A tyrosine sits on a strand of the target, a bacterial PqqD family protein, in a site made of hydrophobic strand residues, a neighboring helix and a long loop. A nanobody directed at this site was varied one candidate at a time, each built on the best design so far, called the baseline. All structures and effects described here came from computational prediction, and none was measured.

Target sequence: MLNTVYAKHPDMVGRRIADELILVPISREVGEIDSLYVLSDVGARIWDLIDGRPLEQVRDSIVEEFEVNEATAEEDLTVLIEQLKEIGAIRELA

Starting nanobody: EVQLVESGGGLVQPGGSLRLSCAASGFDFSKNTMSWVRQAPGKGLEWVATILPRKGDVDYVDSVKGRFTISRDNAKKSLYLQMNSLRAEDTAVYYCAKAELFSKGNQYRGQGTLVTVSS

In silico complex, binder last:
């Protein structure tokens, strides 16, 4: 499960403003993405870490950087990943 | 009930200026990140600008930097977009949007206001 790797949709980008990350659409074509999303600080870090690494490594980084236990980090990561998949912001690679 | 009502659009010549307004109600405006987005005819939604609760924390899409200024008045629960040096490619319906924390699900924007830049 946590061996899965995801890729970001090329038309959904993060814009960092002060300490917030906002996912915004930049597509010129009519697409499924029609909203803006504010990510929490943990969510913003997860977004940055979706760079070809398996989710296990993302989870481990969150545990270390945010001083949360492994179970909490894994639950929060799973919820966020499913939500990002639902809006089309990421897709599974392998 | 969240409501966002845009106004201030119209027909303007290239090089002209317009100021868009958005009246907000039904939520704590002063604590929410607000954005302008636009949709040109036959195109997808394009992000234009965002302003965080603190007035100095702003960002713009590159194509409007130096020409557009986003601002807010928390006492009046109002969002603004000053658009200067308008170009034909700025023609679009402009929407005021309340950026929602990702986990909450729903997104809010108004009905839009049409800006047409034409000679």
């Amino acid at each position: 499960m946590l061996n899965t790797v995801y890729a970001k949709h090329p038309d959904m980008v993060g814009r960092r403003i002060a300490d917030e990350l906002i996912l915004v659409p930049i597509s010129r074509e009519v697409g499924e993405i029609d909203s803006l999303y504010v990510l929490s600080d943990v969510g913003a870090r997860i977004w940055d870490l979706i760079d070809g690494r398996p989710l296990e490594q993302v989870r481990d980084s969150i545990v270390e950087e945010f001083e949360v236990n492994e179970a909490t980090a894994e639950e929060d990561l799973t919820v966020l990943i499913e939500q990002l998949k639902e809006i089309g912001a990421i897709r599974e690679l392998a | 009930e969240v409501q966002l009502v845009e106004s201030g659009g119209g027909l303007v010549q290239p090089g002209g200026s317009l100021r868009l307004s958005c009246a907000a109600s039904g939520f704590d405006f002063s604590k929410n990140t607000m954005s302008w987005v636009r949709q040109a005819p036959g195109k997808g939604l394009e992000w234009v600008a965002t302003i965080l609760p603190r007035k100095g924390d702003v960002d713009y899409v590159d194509s409007v930097k130096g020409r557009f200024t986003i601002s807010r008045d928390n006492a009046k629960k109002s969002l603004y977009l000053q658009m200067n040096s308008l170009r034909a490619e700025d023609t679009a319906v402009y929407y005021c949007a309340k950026a929602e924390l990702f986990s909450k699900g729903n997104q809010y924007r108004g009905q839009g206001t049409l800006v047409t830049v034409s000679s």

Numbering is sequential along each chain and follows no antibody scheme. At the start, the binder's CDR3 lay along target Tyr37 and Val38, and its CDR2 covered target Ile17. Its framework met the target loop around Asp34 and Leu36.

The first candidate put leucine in place of Ser103 and was predicted to be severely damaging. This CDR3 serine had only grazed Gln83 on the target helix, and with leucine no reliable binding pose emerged. There may have been too little room for a larger, branched side chain.

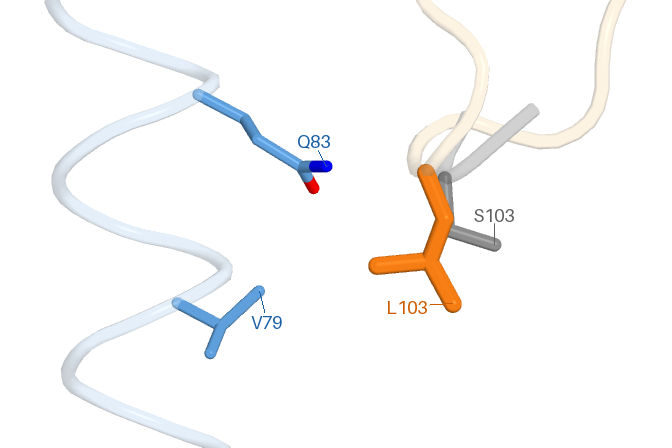
Leucine in place of Ser103 is shown near target Val79 and Gln83, with the old side chain gray, the new one orange and target residues blue. In every panel, a dashed line is a polar contact in that particular model; some don't hold up in repeat predictions, and the text doesn't count them.

With serine in place of Asp57 and isoleucine in place of Leu101, predicted affinity was far lower. Asp57, in CDR2, had lightly touched target Ile17 and Ala18, as Leu101, in CDR3, had touched target Val38 and Leu39. Such marginal contacts did not explain why the complex could no longer be modelled with confidence.

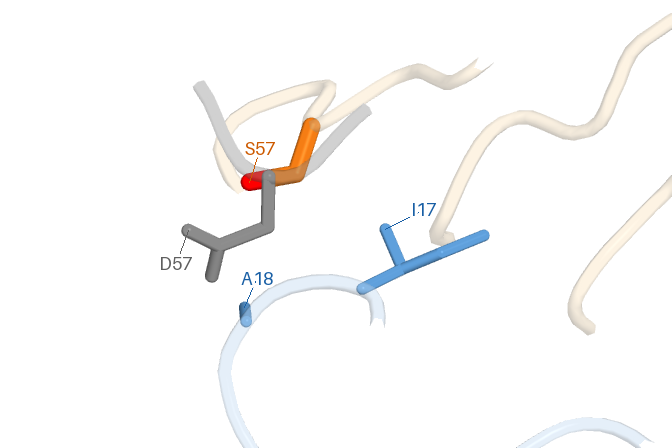
Serine in place of Asp57 is shown beside target Ile17 and Ala18.

Tyrosine in place of both Asp57 and Gln107 was expected to hurt greatly. Gln107, in CDR3, had rested against target Ser35 and Tyr37 and hydrogen-bonded to the backbone of target Leu36. A rigid ring might not reproduce that amide's bond, but the nanobody's placement became too uncertain to show which mutation was responsible.

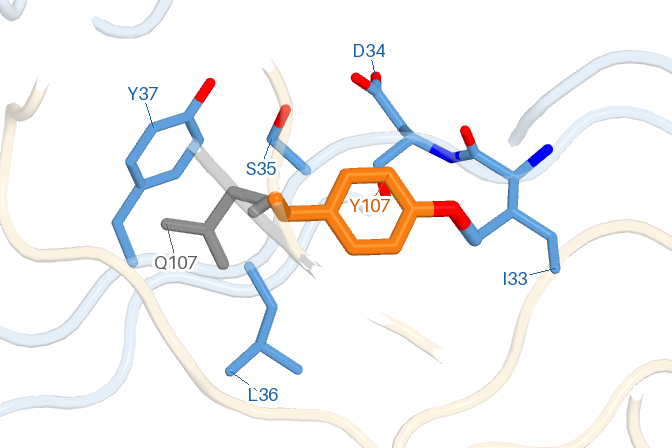
Tyrosine in place of Gln107 is shown with the target segment from Ile33 to Tyr37.

Tryptophan in place of Thr50, with leucine in place of Asp57, was predicted to be very damaging. The compact CDR2 threonine had fitted against target Ile17 and Ile22, and the candidate had no dependable pose. The bulky indole plausibly crowded this patch, although the leucine could have contributed.

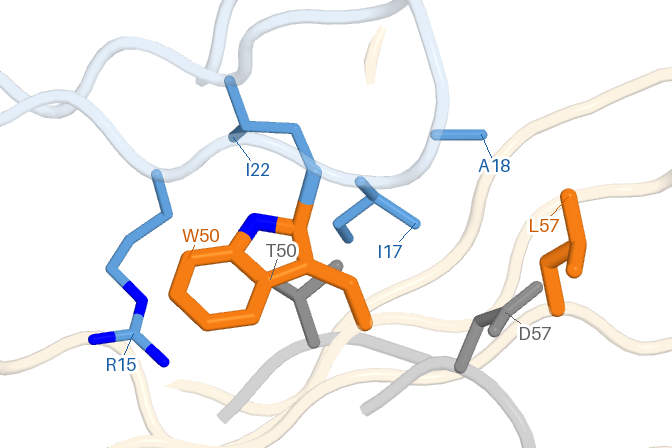
Tryptophan in place of Thr50 and leucine in place of Asp57 appear with target Arg15, Ile17, Ala18 and Ile22.

Tyrosine in place of Asp57, paired with aspartate in place of Leu101, was predicted to be tolerated, without a gain. The tyrosine leaned on target Ala18, the aspartate brushed target Val38, and binder Trp47 picked up contact with target Leu36. This suggested that Tyr107 had been the main liability in the earlier tyrosine pair. The starting design remained the baseline.

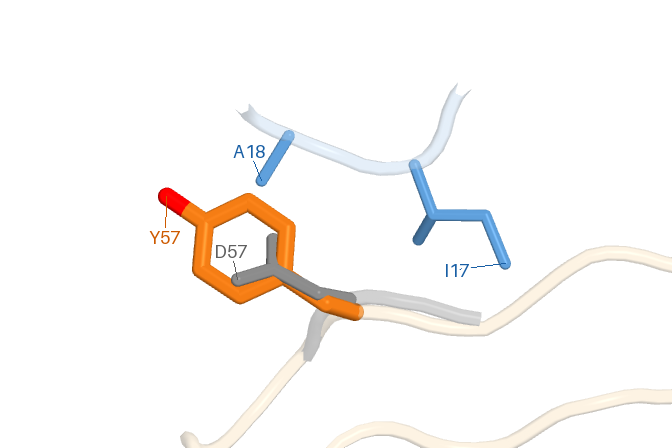
Tyrosine in place of Asp57 is shown beside target Ile17 and Ala18.

Glutamate in place of Leu101 was expected to help, and it entered the baseline. The leucine had skimmed target Val38 and Leu39, whereas the glutamate skimmed only Val38. A polar side chain may have suited this lightly engaged position, but the contacts did not account for the gain.

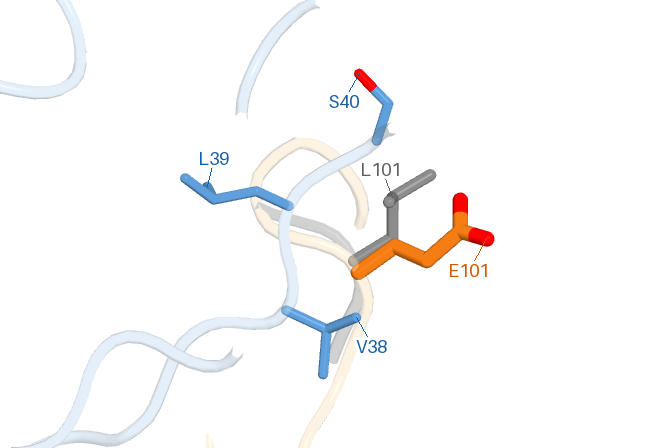
Glutamate in place of Leu101 is shown near target Val38, Leu39 and Ser40.

With valine in place of Ala99 and isoleucine in place of Phe102, predicted affinity was much higher, and both CDR3 mutations were carried forward. The alanine had scarcely reached target Leu36 and Val38, while valine packed against both and against Tyr37. Isoleucine gave up the phenylalanine's contact with target Ile87 but stayed in the pocket of Tyr37, Leu39, Leu80, Gln83 and Leu84, keeping the backbone hydrogen bond to Val38. Elsewhere in the binder, Glu101 settled onto target Val38, the Gly105 backbone bonded to target Tyr37, and Thr50 lost its packing against target Ile22. Beta-branched residues favor an extended backbone, which may have fitted CDR3 to the target strand, though neither mutation could be credited alone.

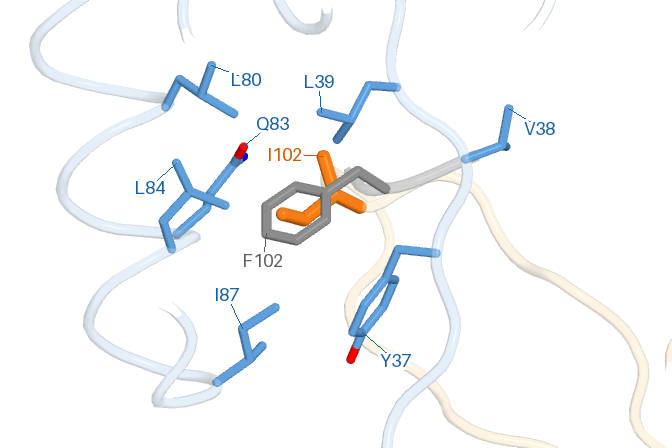
Isoleucine in place of Phe102 is shown among target Tyr37, Val38, Leu39, Leu80, Gln83, Leu84 and Ile87.

Valine in place of Ile102, together with glycine in place of Asn106, was expected to hurt. Valine reached target Tyr37, Leu39 and Ile87 but lost Leu80, Gln83, Leu84 and the backbone bond to Val38. Glycine dropped the asparagine's faint contact with target Tyr37, which also lost its bond to binder Gly105 and its packing with binder Gln107. An underfilled pocket or a more flexible CDR3 could have been the cause.

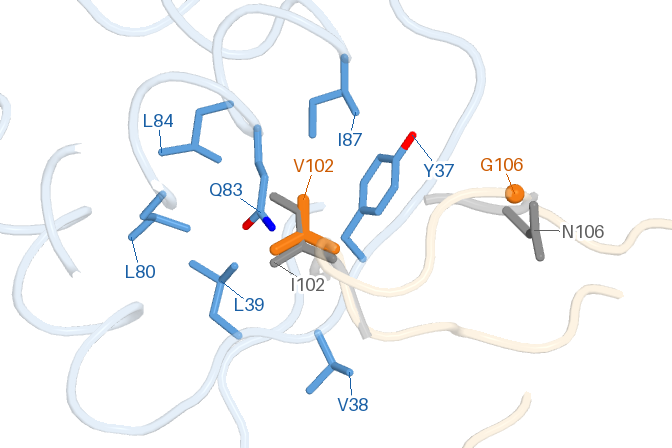
Valine in place of Ile102 and glycine in place of Asn106 appear with target Tyr37 to Leu39, Leu80, Gln83, Leu84 and Ile87.

Leucine in place of Asp59 and arginine in place of Ile102 lowered predicted affinity sharply. No trustworthy pose remained. One mutation removed the CDR2 salt bridge to target Arg15, and the other put a charge where the binder had filled a largely hydrophobic pocket, so either might have sufficed.

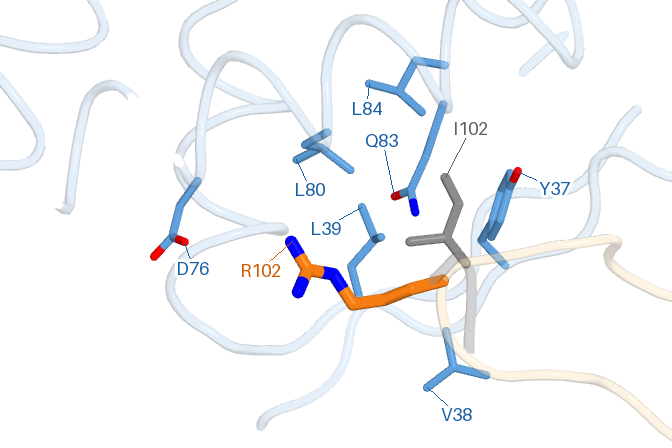
Arginine in place of Ile102 is shown with target Tyr37 to Leu39, Asp76, Leu80, Gln83 and Leu84.

A candidate with asparagine in place of Thr50 and threonine in place of Asp59 was predicted to be highly damaging. Both original residues had lain against target Ile17, and the new complex was too uncertain to interpret. Losing the charge opposite target Arg15 was again a plausible cause, although it was never tested alone.

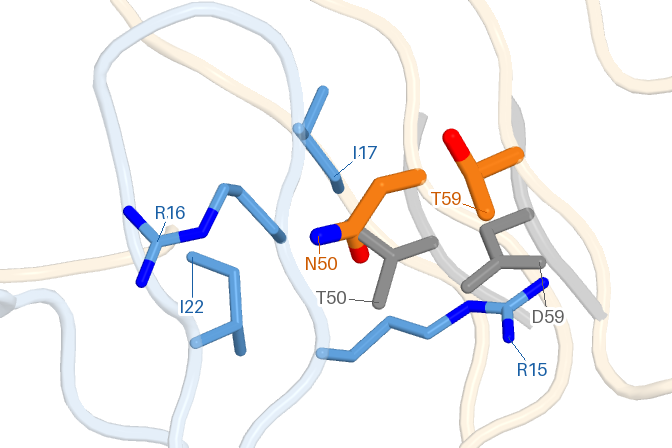
Threonine in place of Asp59 and asparagine in place of Thr50 appear with target Arg15, Arg16, Ile17 and Ile22.

Methionine in place of Glu101 and valine in place of Gln107 gave lower predicted affinity. Methionine preserved the packing on target Val38, but valine held only target Ser35, losing Tyr37 and the bond to the Leu36 backbone. Hydrogen bonds from binder Gly44 to target Glu29 and from binder Gly105 to target Tyr37 also disappeared. The losses pointed toward the short, nonpolar valine without isolating it.

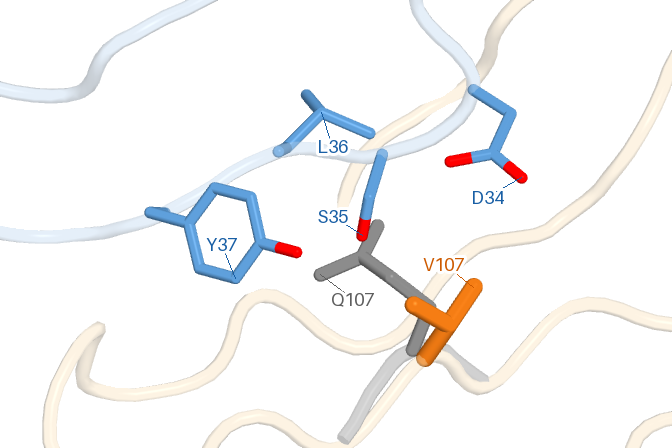
Valine in place of Gln107 is shown beside target Asp34, Ser35, Leu36 and Tyr37.

Arginine in place of Glu101, combined with glutamine in place of Ile102, was expected to hurt. Arginine stayed on target Val38 and added a salt bridge to target Glu20. Glutamine kept the backbone bond to target Val38 and traded packing on target Gln83 and Leu84 for a backbone hydrogen bond to Gln83, while binder Gly105 released target Tyr37. The new polar contacts apparently did not repay these losses.

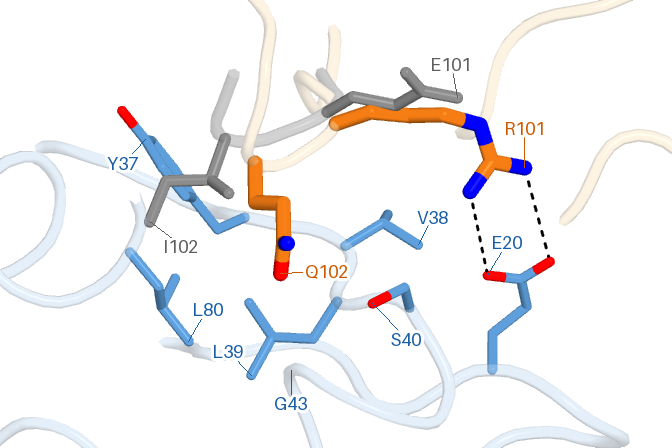
Glutamine in place of Ile102 and arginine in place of Glu101 appear with target Glu20, Tyr37, Val38, Leu39 and Leu80.

Glycine in place of Glu101 left predicted affinity about the same, and the baseline stood. Packing on target Val38 gave way to glancing contacts with target Tyr37 and Val38, implying that the glutamate side chain contributed little directly.

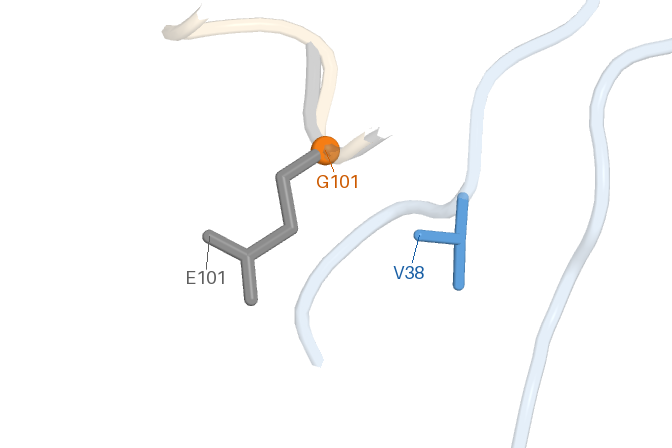
Glycine in place of Glu101 is shown next to target Val38.

Glutamine in place of Glu101 was predicted to be tolerated but offered no advantage, so glutamate stayed. The neutral amide lay against target Val38 as the acid had, suggesting that a negative charge was unnecessary here.

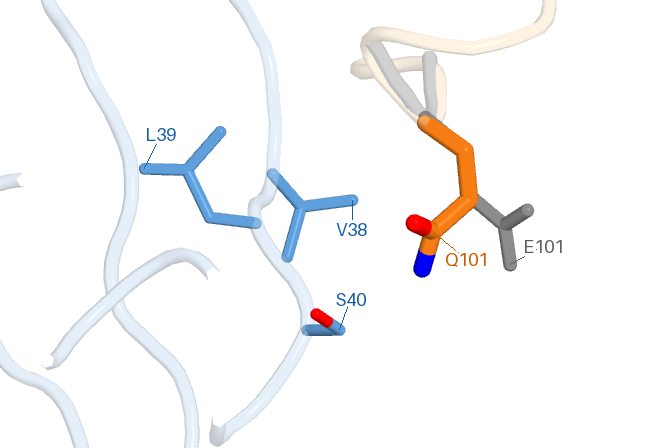
Glutamine in place of Glu101 is shown near target Val38, Leu39 and Ser40.

Lysine in place of Val99 was expected to hurt severely. Valine had nestled against target Leu36, Tyr37 and Val38, and with lysine the nanobody found no convincing placement. A long, charged side chain was probably costly to bury against this nonpolar surface.

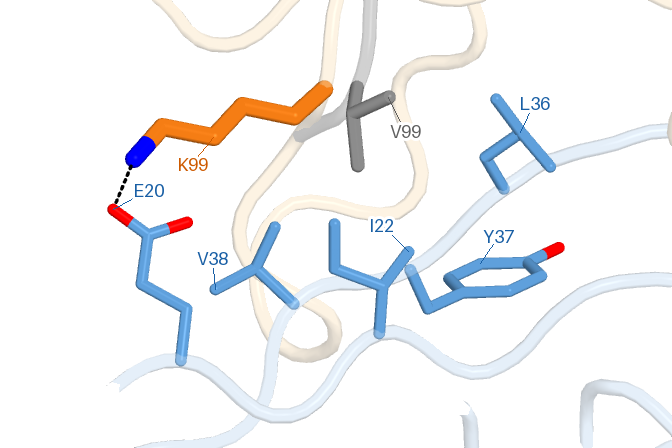
Lysine in place of Val99 is shown with target Glu20, Ile22, Leu36, Tyr37 and Val38.

Isoleucine in place of Thr33 and serine in place of Leu52 were together predicted to be advantageous, and both joined the baseline. In the preceding baseline, the CDR1 threonine had only brushed target Glu20 and Ile22, whereas isoleucine packed against target Glu20 and Val38. In CDR2, serine kept the leucine's contact with target Ile17 but left Glu20. Binder Thr50 regained target Ile22, and binder Asp57 replaced Asp59 against target Ile17. Adding bulk at one position while removing it nearby may have let the loops sit more closely.

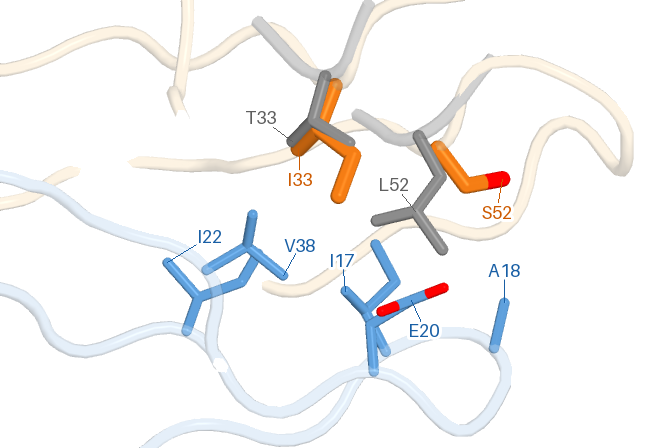
Isoleucine in place of Thr33 and serine in place of Leu52 appear with target Ile17, Ala18, Glu20, Ile22 and Val38.

With alanine in place of Val99 and valine in place of Ile102, predicted affinity was far lower. Alanine lost its packing on target Val38, and valine lost target Leu80 and Leu84 while retaining the backbone bond. Binder Gly105 and Gln107 also let go of target Tyr37. Both side chains remained hydrophobic, so the likely fault was too little volume between them.

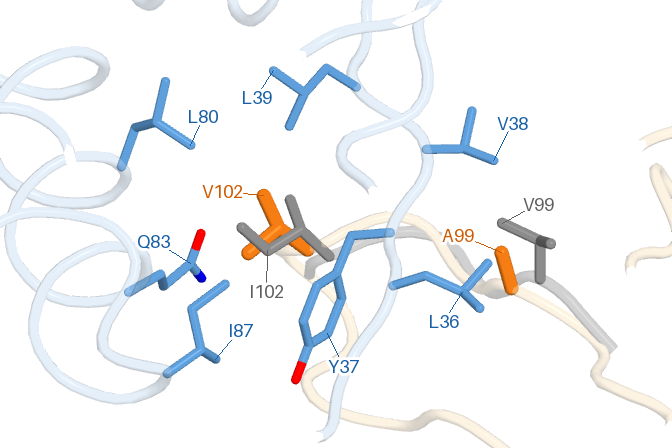
Valine in place of Ile102 and alanine in place of Val99 appear with target Leu36 to Leu39, Leu80, Gln83 and Ile87.

The best design overall carried five mutations, to Ile33, Ser52, Val99, Glu101 and Ile102. Its interface was modelled with confidence, and its predicted affinity was far higher than that of the start.

Final nanobody: EVQLVESGGGLVQPGGSLRLSCAASGFDFSKNIMSWVRQAPGKGLEWVATISPRKGDVDYVDSVKGRFTISRDNAKKSLYLQMNSLRAEDTAVYYCAKVEEISKGNQYRGQGTLVTVSS

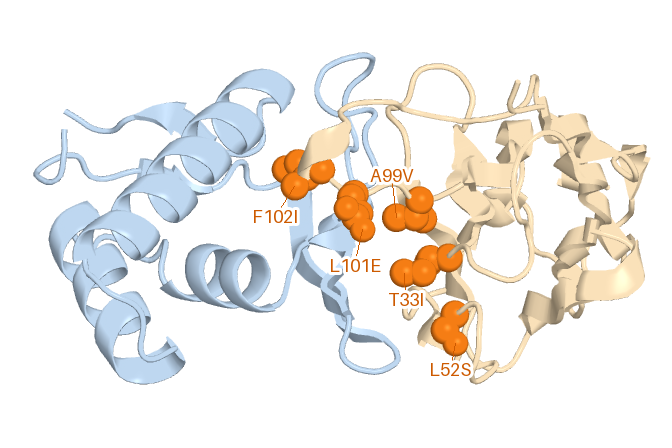
The whole final complex is shown with the target pale blue, the binder pale orange and the side chains that differ from the start as orange spheres.

Against this target, the predictions favored a CDR3 that bonded backbone to backbone with target Val38 and presented well-sized hydrophobic side chains: valine at 99 against target Leu36 to Val38, and isoleucine at 102 between strand and helix. They also favored keeping a hydrogen-bonding glutamine at binder position 107, an aspartate at 59 opposite target Arg15 and a compact threonine at 50, and pairing a hydrophobic residue at 33 with a small one at 52. All of these preferences rested largely on paired mutations. Binder position 101 was permissive, accepting glutamate, glutamine or glycine. The predictions argued against leucine at 103 and lysine at 99, and against combinations that shrank positions 99 or 102 or placed a polar or charged side chain at 102.